# Reading the interface of a minibinder against a bacterial methyltransferase

The target is a bacterial methylated-DNA--protein-cysteine methyltransferase, a DNA repair protein.

Target sequence: MIAMATDEAICVLDFLDQTTWYRDQAEVLLRLEAKDMEQENALLLELEKQLKEYFAKERKEFTLPITLVGTPFQEEVWKVLQTIPYGETRTYKEQAIAVGNPKGVRAVANANSKNRLSIIVPCHRVIGSNGTLIGYAGGLSRKEFLLNLEKSNS

The site lies along a target helix that includes Tyr22, Glu27 and Leu30, and continues onto a patch formed by Thr71, Phe73, Gln74, Asn110 and Lys114. An 89-residue minibinder meets it with its first and third helices.

Starting binder: NNYSKAERARRFKILQRRAIAMRVELLKEIRKQFKKIKSQGDLDKITKKFADKFFAENAADITPKIKKYFSKIFKDVADSMLEDLKEEQ

In silico complex, binder last:
Amino acid sequence: MIAMATDEAICVLDFLDQTTWYRDQAEVLLRLEAKDMEQENALLLELEKQLKEYFAKERKEFTLPITLVGTPFQEEVWKVLQTIPYGETRTYKEQAIAVGNPKGVRAVANANSKNRLSIIVPCHRVIGSNGTLIGYAGGLSRKEFLLNLEKSNS
Amino acid sequence: NNYSKAERARRFKILQRRAIAMRVELLKEIRKQFKKIKSQGDLDKITKKFADKFFAENAADITPKIKKYFSKIFKDVADSMLEDLKEEQ
């Protein structure tokens, strides 16, 4: 996985082969006006440790400072994602209701597709009303893997 | 080219860093010109200008495969930025 952090918070976490990484990198650098962002710092080392623990089924929650960087609507959607517990799922419709926009399923799905913090902001926990996976920026096989990992450890 | 696998990887990493800087400049220009962008063609012209500048500045390391790779990323990043700007209106 590949990540970016300020001195104070993690702001990007994407899969290595995820082409959306370059979108996230450029938009975060622009919106934060960041110039000398380090690729290695204490937060990124702790993130690596917590990710290893998560994939080993030893961690269910992350205790890292994060910063959500997007449009106001995107940030609201991503905040609602953070309320979905480990090993649980929600439908896109349930997510839209929780955001306060019950008719905005497409808008919510689009915001999910622009999630900059894979796993920590759990857009993988949102599924179609019939249990289908529908979409994931890291690919549907990864979404299925993450869901199965969490279910097996719930 | 006849560089080793390790040297090709090192040169590609340098290209990626330079492309990051150029993409940020592209996004600044899209934000500046947002009200003038009326079509995909308008956006594509701006995007091509910055992509072509990147290719010219790094011509020694640009193959057709690398050009296709970075061109797609420049377009995807630009399209996403315009979408976000429209949502913010």
């Amino acid at each position: 996985m590949i990540a970016m952090a300020t001195d104070e918070a993690i702001c990007v976490l994407d899969f290595l082969d995820q082409t959306t990484w370059y979108r996230d990198q450029a938009e975060v650098l622009l919106r934060l006006e960041a110039k000398d962002m380090e690729q290695e710092n204490a937060l990124l080392l702790e993130l690596e440790k917590q990710l290893k623990e998560y994939f080993a089924k030893e961690r269910k929650e992350f205790t890292l400072p994060i910063t959500l960087v997007g449009t106001p609507f995107q940030e609201e959607v991503w905040k609602v994602l953070q309320t979905i517990p480990y090993g649980e799922t929600r439908t896109y419709k349930e997510q839209a209701i929780a955001v306060g926009n019950p008719k905005g399923v497409r808008a919510v799905a689009n915001a999910n597709s622009k999630n900059r913090l894979s796993i920590i902001v759990p857009c993988h926990r949102v599924i179609g009303s019939n249990g289908t996976l529908i979409g994931y920026a890291g690919g549907l096989s990864r979404k299925e893997f993450l869901l199965n990992l969490e279910k097996s450890n719930s | 080219n006849n560089y080793s696998k390790a040297e090709r990887a090192r040169r590609f990493k340098i290209l990626q860093r330079r492309a990051i800087a150029m993409r940020v400049e592209l996004l600044k220009e899209i934000r500046k010109q947002f009200k003038k962008i009326k079509s995909q063609g308008d956006l594509d012209k701006i995007t091509k200008k910055f992509a072509d500048k990147f290719f010219a500045e790094n011509a020694a390391d640009i193959t057709p495969k690398i050009k296709k790779y970075f061109s797609k990323i420049f377009k995807d990043v630009a399209d996403s930025m315009l979408e976000d700007l429209k949502e913010e209106q």

Computation, rather than measurement, supplies every structure here and every verdict on binding. Each variant is made from the baseline, the best design so far, and its swaps are kept only if it improves on that baseline.

## Asparagine in place of Glu83

What would you expect from asparagine in place of Glu83, in the binder's third helix? Expect weaker binding. Glu83 hydrogen-bonds to target Asn110 and forms a salt bridge with target Lys114. Asparagine is shorter and neutral, so it probably gives up that charge pairing, though the variant cannot be reliably placed on the target.

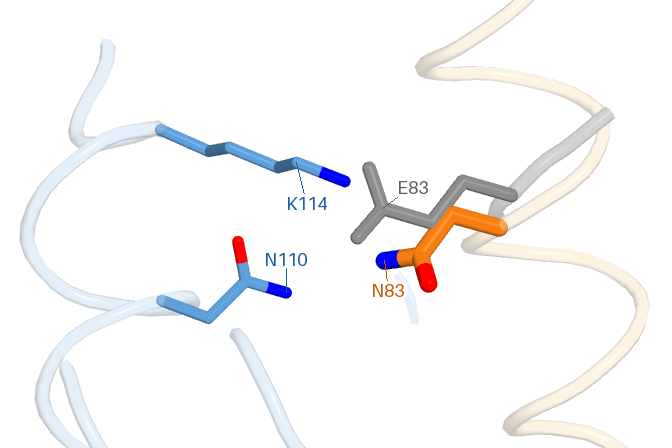
Asparagine (new, orange) in place of Glu83 (old, gray), with target Asn110 and Lys114 in blue. Here and below, any dashes link polar atoms that lie close in one sampled model; the text counts only contacts that most of the models share.

## Leucine in place of Ile14

What's the verdict on leucine in place of Ile14, in the first helix? Indifferent: no real change in binding is predicted. Neither side chain makes lasting contact with the target, which may be why the exchange matters so little. The baseline keeps isoleucine.

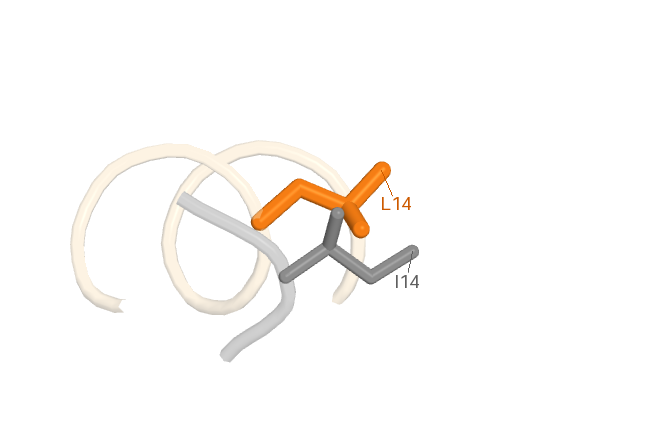
Leucine in place of Ile14, with no target residue near enough to draw.

## Arginine in place of Glu83

How is binding affected by arginine in place of Glu83? Negatively, according to the prediction, and no dependable pose emerges. Arginine would bring a positive charge toward target Lys114. Like asparagine, it removes the acid, suggesting that negative charge is useful here.

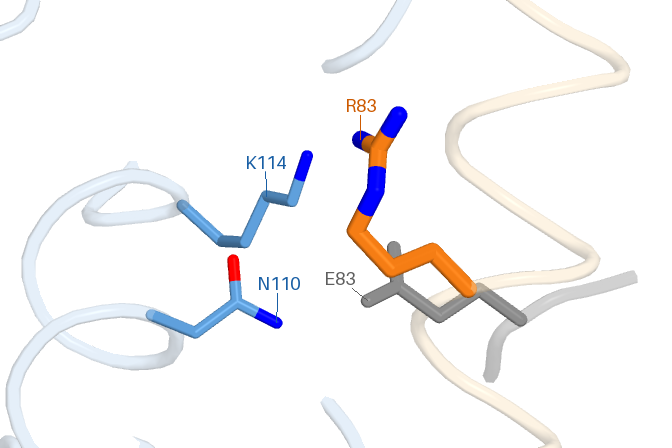
Arginine in place of Glu83, with target Asn110 and Lys114.

## Leucine in place of Val24

Should you expect leucine in place of Val24 to boost binding? No, expect a decline. This first-helix valine rests against target Leu29. Leucine is also hydrophobic but may fit the space less well, although its pose is too uncertain to show this.

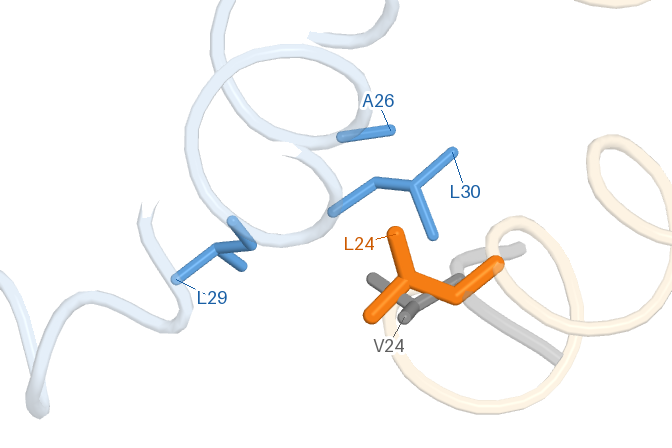
Leucine in place of Val24, with target Ala26, Leu29 and Leu30.

## Alanine in place of Val24, leucine in place of Glu87

Is a variant with alanine in place of Val24 and leucine in place of Glu87 worth pursuing? No, it is predicted to bind worse, and its placement is unclear. Alanine offers less surface to target Leu29, while leucine cannot make the hydrogen bond from third-helix Glu87 to target Thr71. Either swap could be responsible.

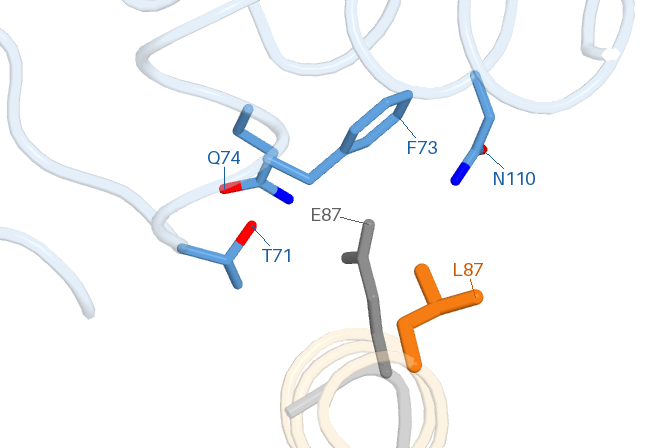
Leucine in place of Glu87, laid onto the earlier design's pose, with target Thr71, Phe73, Gln74 and Asn110.

## Methionine in place of Leu27, lysine in place of Asp84

Is a variant with methionine in place of Leu27 and lysine in place of Asp84 worth synthesizing for tighter binding? No, its computed binding is weaker. Leu27, in the first helix, lies against target Ala26, Glu27 and Leu30. Asp84, in the third, forms salt bridges with target Arg31 and Lys114 and a hydrogen bond with target Gln74.

Lysine might relieve repulsion from nearby target Glu27, but it would face those positive partners. With paired swaps and no trustworthy pose, the cause stays open.

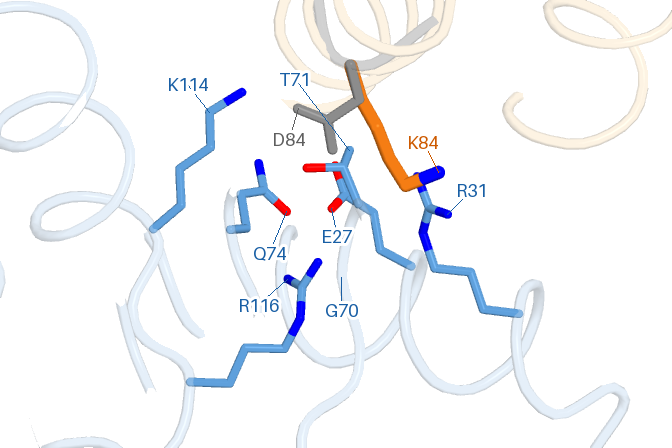
Lysine in place of Asp84, laid onto the earlier design's pose, with target residues including Glu27, Arg31, Gln74 and Lys114.

## Asparagine in place of Glu87

What would you expect from asparagine in place of Glu87? Expect binding to weaken. Besides making its hydrogen bond, Glu87 nestles against target Thr71 and Phe73. Asparagine is polar but may be too short to do the same; the variant has no settled pose to confirm it.

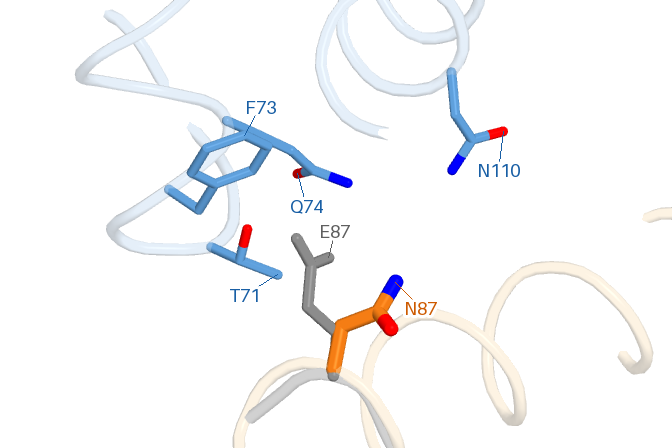
Asparagine in place of Glu87, laid onto the earlier design's pose, with target Thr71, Phe73, Gln74 and Asn110.

## Methionine in place of Glu87

What's the verdict on methionine in place of Glu87? Unfavorable: predicted binding is weaker, and the pose is again uncertain. Methionine has the reach that asparagine lacks but is a poor hydrogen-bond partner for target Thr71, so length alone seems insufficient.

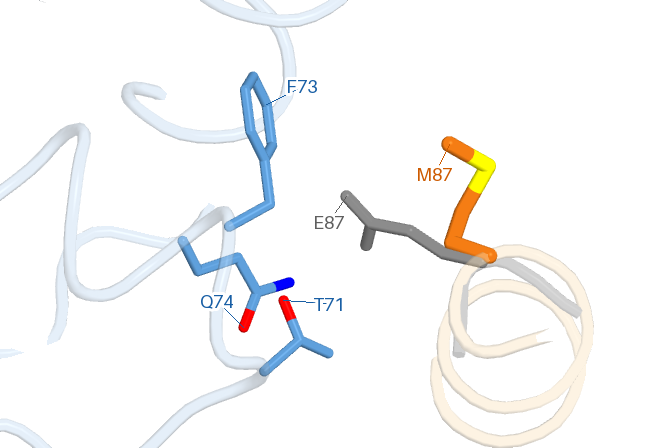
Methionine in place of Glu87, laid onto the earlier design's pose, with target Thr71, Phe73 and Gln74.

## Proline in place of Ala59, asparagine in place of Ser80

How is binding affected by proline in place of Ala59 and asparagine in place of Ser80? Positively, as modelled, and both swaps enter the baseline. In the third helix, Asn80 keeps serine's contact with target Arg23 and its hydrogen bond to target Glu27, and adds a hydrogen bond to target Lys114. Position 59 has no stable target contact before or after, though proline may stiffen its loop. Neither swap can take sole credit.

Elsewhere, binder Tyr69 gains a hydrogen bond to target Gln18, and binder Met81 now meets target Glu27. Binder Leu27, Glu83 and Asp84 lose their links to target Leu30, Asn110 and Arg31, respectively.

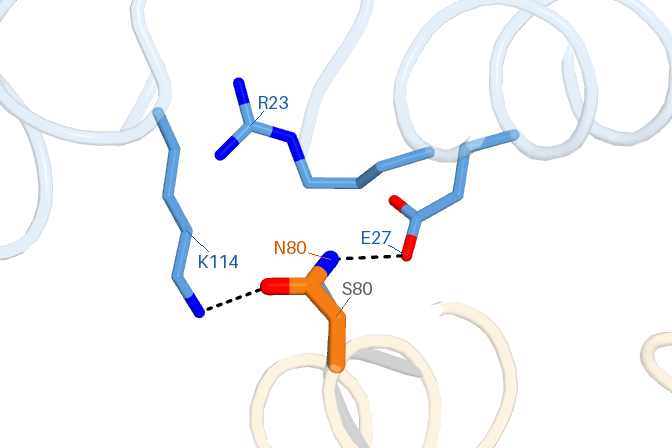
Asparagine in place of Ser80, with target Arg23, Glu27 and Lys114.

## Lysine in place of Glu87

Should you expect lysine in place of Glu87 to boost binding? No, expect a steep decline. The variant finds no convincing pose. Reversing the charge probably disrupts glutamate's fit against target Thr71 and Phe73.

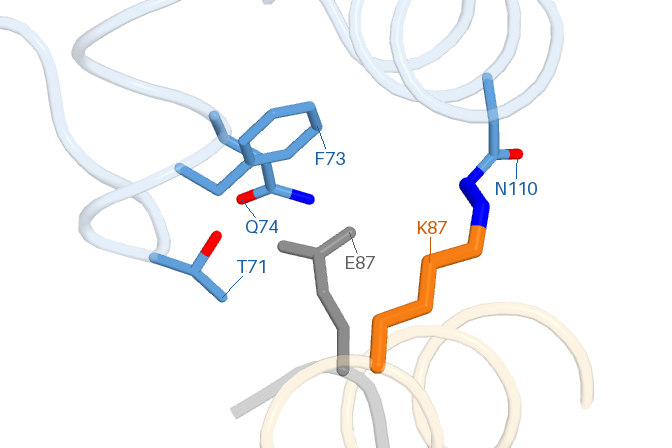
Lysine in place of Glu87, with target Thr71, Phe73, Gln74 and Asn110.

## Phenylalanine in place of Met81

Is phenylalanine in place of Met81 worth pursuing? Yes, it is predicted to bind better, and it joins the baseline. Both side chains reach from the third helix to target Glu27 and Leu30, so the contacts alone do not explain the gain. A broad, rigid ring may cover that surface more snugly than flexible methionine.

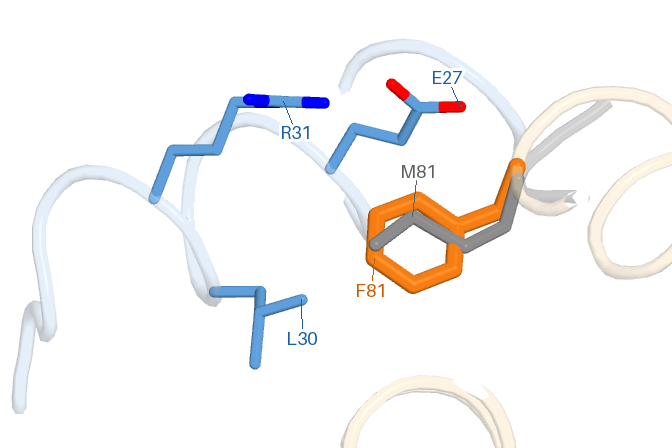
Phenylalanine in place of Met81, with target Glu27, Leu30 and Arg31.

## Serine in place of Glu87

Is a variant with serine in place of Glu87 worth synthesizing for tighter binding? No, it is expected to bind worse. Serine only grazes target Thr71, losing the hydrogen bond there and the contact with target Phe73. Its hydroxyl apparently sits too near the backbone to stand in for glutamate.

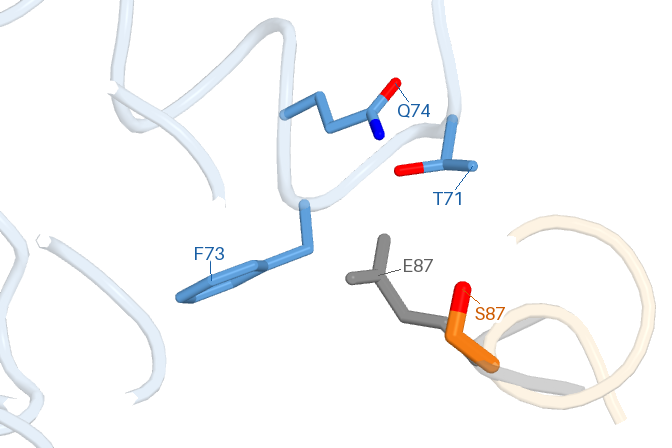
Serine in place of Glu87, with target Thr71, Phe73 and Gln74.

## Tryptophan in place of Phe81, threonine in place of Glu88

What would you expect from tryptophan in place of Phe81 and threonine in place of Glu88? Expect much weaker binding. Trp81 still meets target Glu27 and Leu30 and extends to target Arg31. At the end of the third helix, Thr88 stays against target Thr71 but loses glutamate's salt bridge to that arginine. The missing charge, an oversized ring or both may account for the drop.

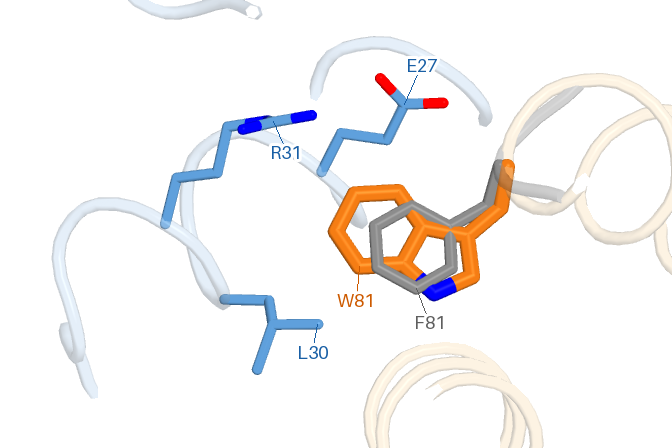
Tryptophan in place of Phe81, with target Glu27, Leu30 and Arg31.

## Glycine in place of Tyr69, phenylalanine in place of Val77

What's the verdict on glycine in place of Tyr69 and phenylalanine in place of Val77? Very unfavorable: computed binding is far weaker. In the baseline, both third-helix residues engage target Tyr22, Tyr69 by a hydrogen bond and Val77 by packing. Glycine removes a side chain and can loosen a helix, while phenylalanine may crowd the interface. The swaps are not tested apart, and the resulting pose is unreliable.

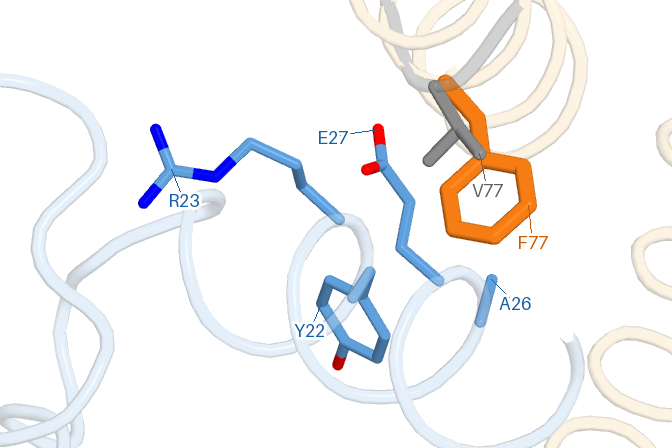
Phenylalanine in place of Val77, laid onto the earlier design's pose, with target Tyr22, Arg23, Ala26 and Glu27.

## Arginine in place of Ile73, tryptophan in place of Glu83

How is binding affected by arginine in place of Ile73 and tryptophan in place of Glu83? Very negatively, the prediction says. Third-helix Arg73 still lies against target Tyr22, but brings charge to a formerly hydrophobic contact. Trp83 leans on target Asn110 and gives up the salt bridge to target Lys114, while binder Glu87 loses its packing against target Thr71. Either swap could contribute.

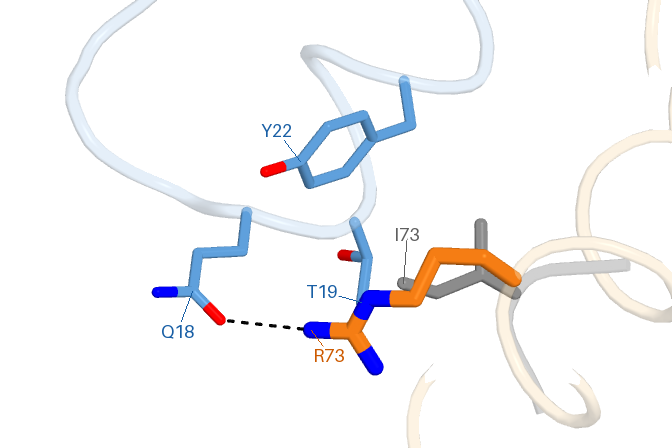
Arginine in place of Ile73, with target Gln18, Thr19 and Tyr22.

## Leucine in place of Glu87

Should you expect leucine in place of Glu87, this time alone, to boost binding? No, expect a large decline. Leucine loses hold of target Thr71 and Phe73 and merely brushes target Asn110, while binder Arg31 parts from target Leu30. Hydrophobic bulk seems a poor substitute for glutamate's reach and charged tip.

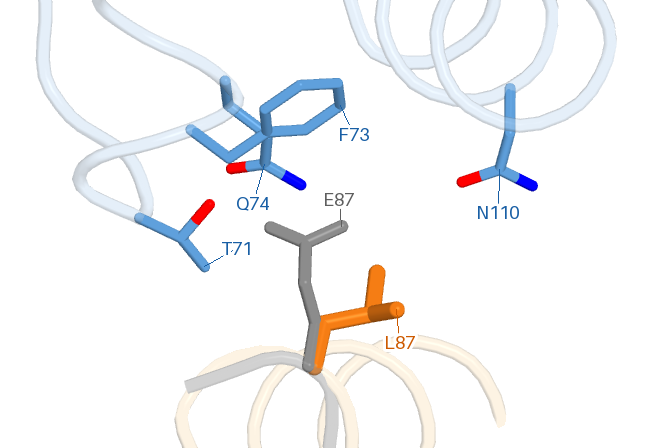
Leucine in place of Glu87, with target Thr71, Phe73, Gln74 and Asn110.

## Leucine in place of binder Arg23

Is leucine in place of the binder's Arg23 worth pursuing? Yes, it is predicted to bind far better, and the variant becomes the baseline. Both side chains sit in the first helix against target Tyr22, but compact, uncharged leucine may let the helices settle together more closely. Consistent with that, binder Gln16 gains packing against target Trp21 and Tyr22, and binder Ile20 also reaches that tryptophan.

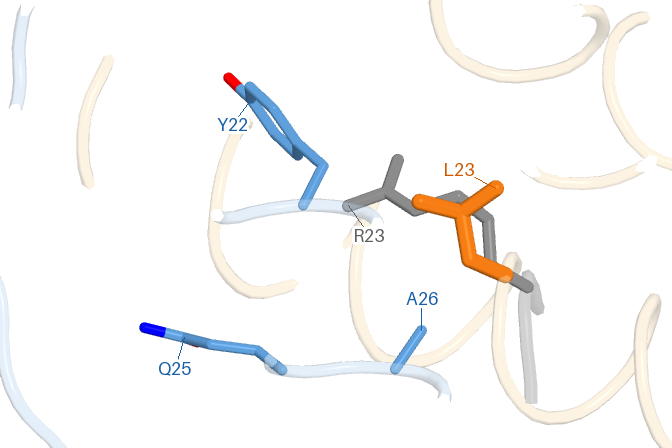
Leucine in place of binder Arg23, with target Tyr22, Gln25 and Ala26.

## What this target wants from a binder

The best design overall carries leucine in place of Arg23, proline in place of Ala59, asparagine in place of Ser80 and phenylalanine in place of Met81. Its predicted binding is far better than the starting binder's, and its interface is modelled with confidence.

Final binder: NNYSKAERARRFKILQRRAIAMLVELLKEIRKQFKKIKSQGDLDKITKKFADKFFAENPADITPKIKKYFSKIFKDVADNFLEDLKEEQ

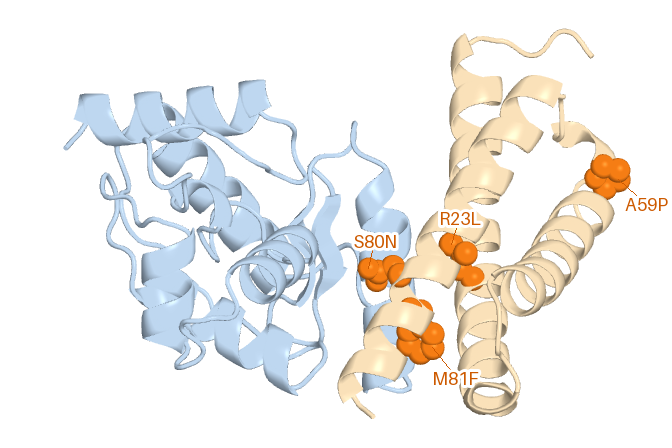
The whole final complex, with the target pale blue, the binder pale orange and the side chains that differ from the start as orange spheres.

The predictions favor a mostly hydrophobic surround for target Tyr22, built from binder Ile20, Leu23, Phe70, Ile73 and Val77, with hydrogen bonds from binder Gln16 and Tyr69. Farther along, binder Val24, Leu27 and Phe81 cover the surface around target Leu29 and Leu30. Valine is preferred to leucine at 24, and phenylalanine to methionine at 81.

Toward the end of the binder's third helix, the predictions favor polar and acidic side chains. Asn80, which arrives together with Pro59, links target Glu27 and Lys114. Binder Glu83 and Asp84 pair with that lysine, and binder Glu88 with target Arg31. Binder Glu87 fares better beside target Thr71 and Phe73 than every replacement tried.

They argue against neutralizing or reversing these acids, most clearly at 83 and 87. Glycine at 69, arginine at 73, phenylalanine at 77 and tryptophan at 81 also call for caution, though each appears only alongside another swap.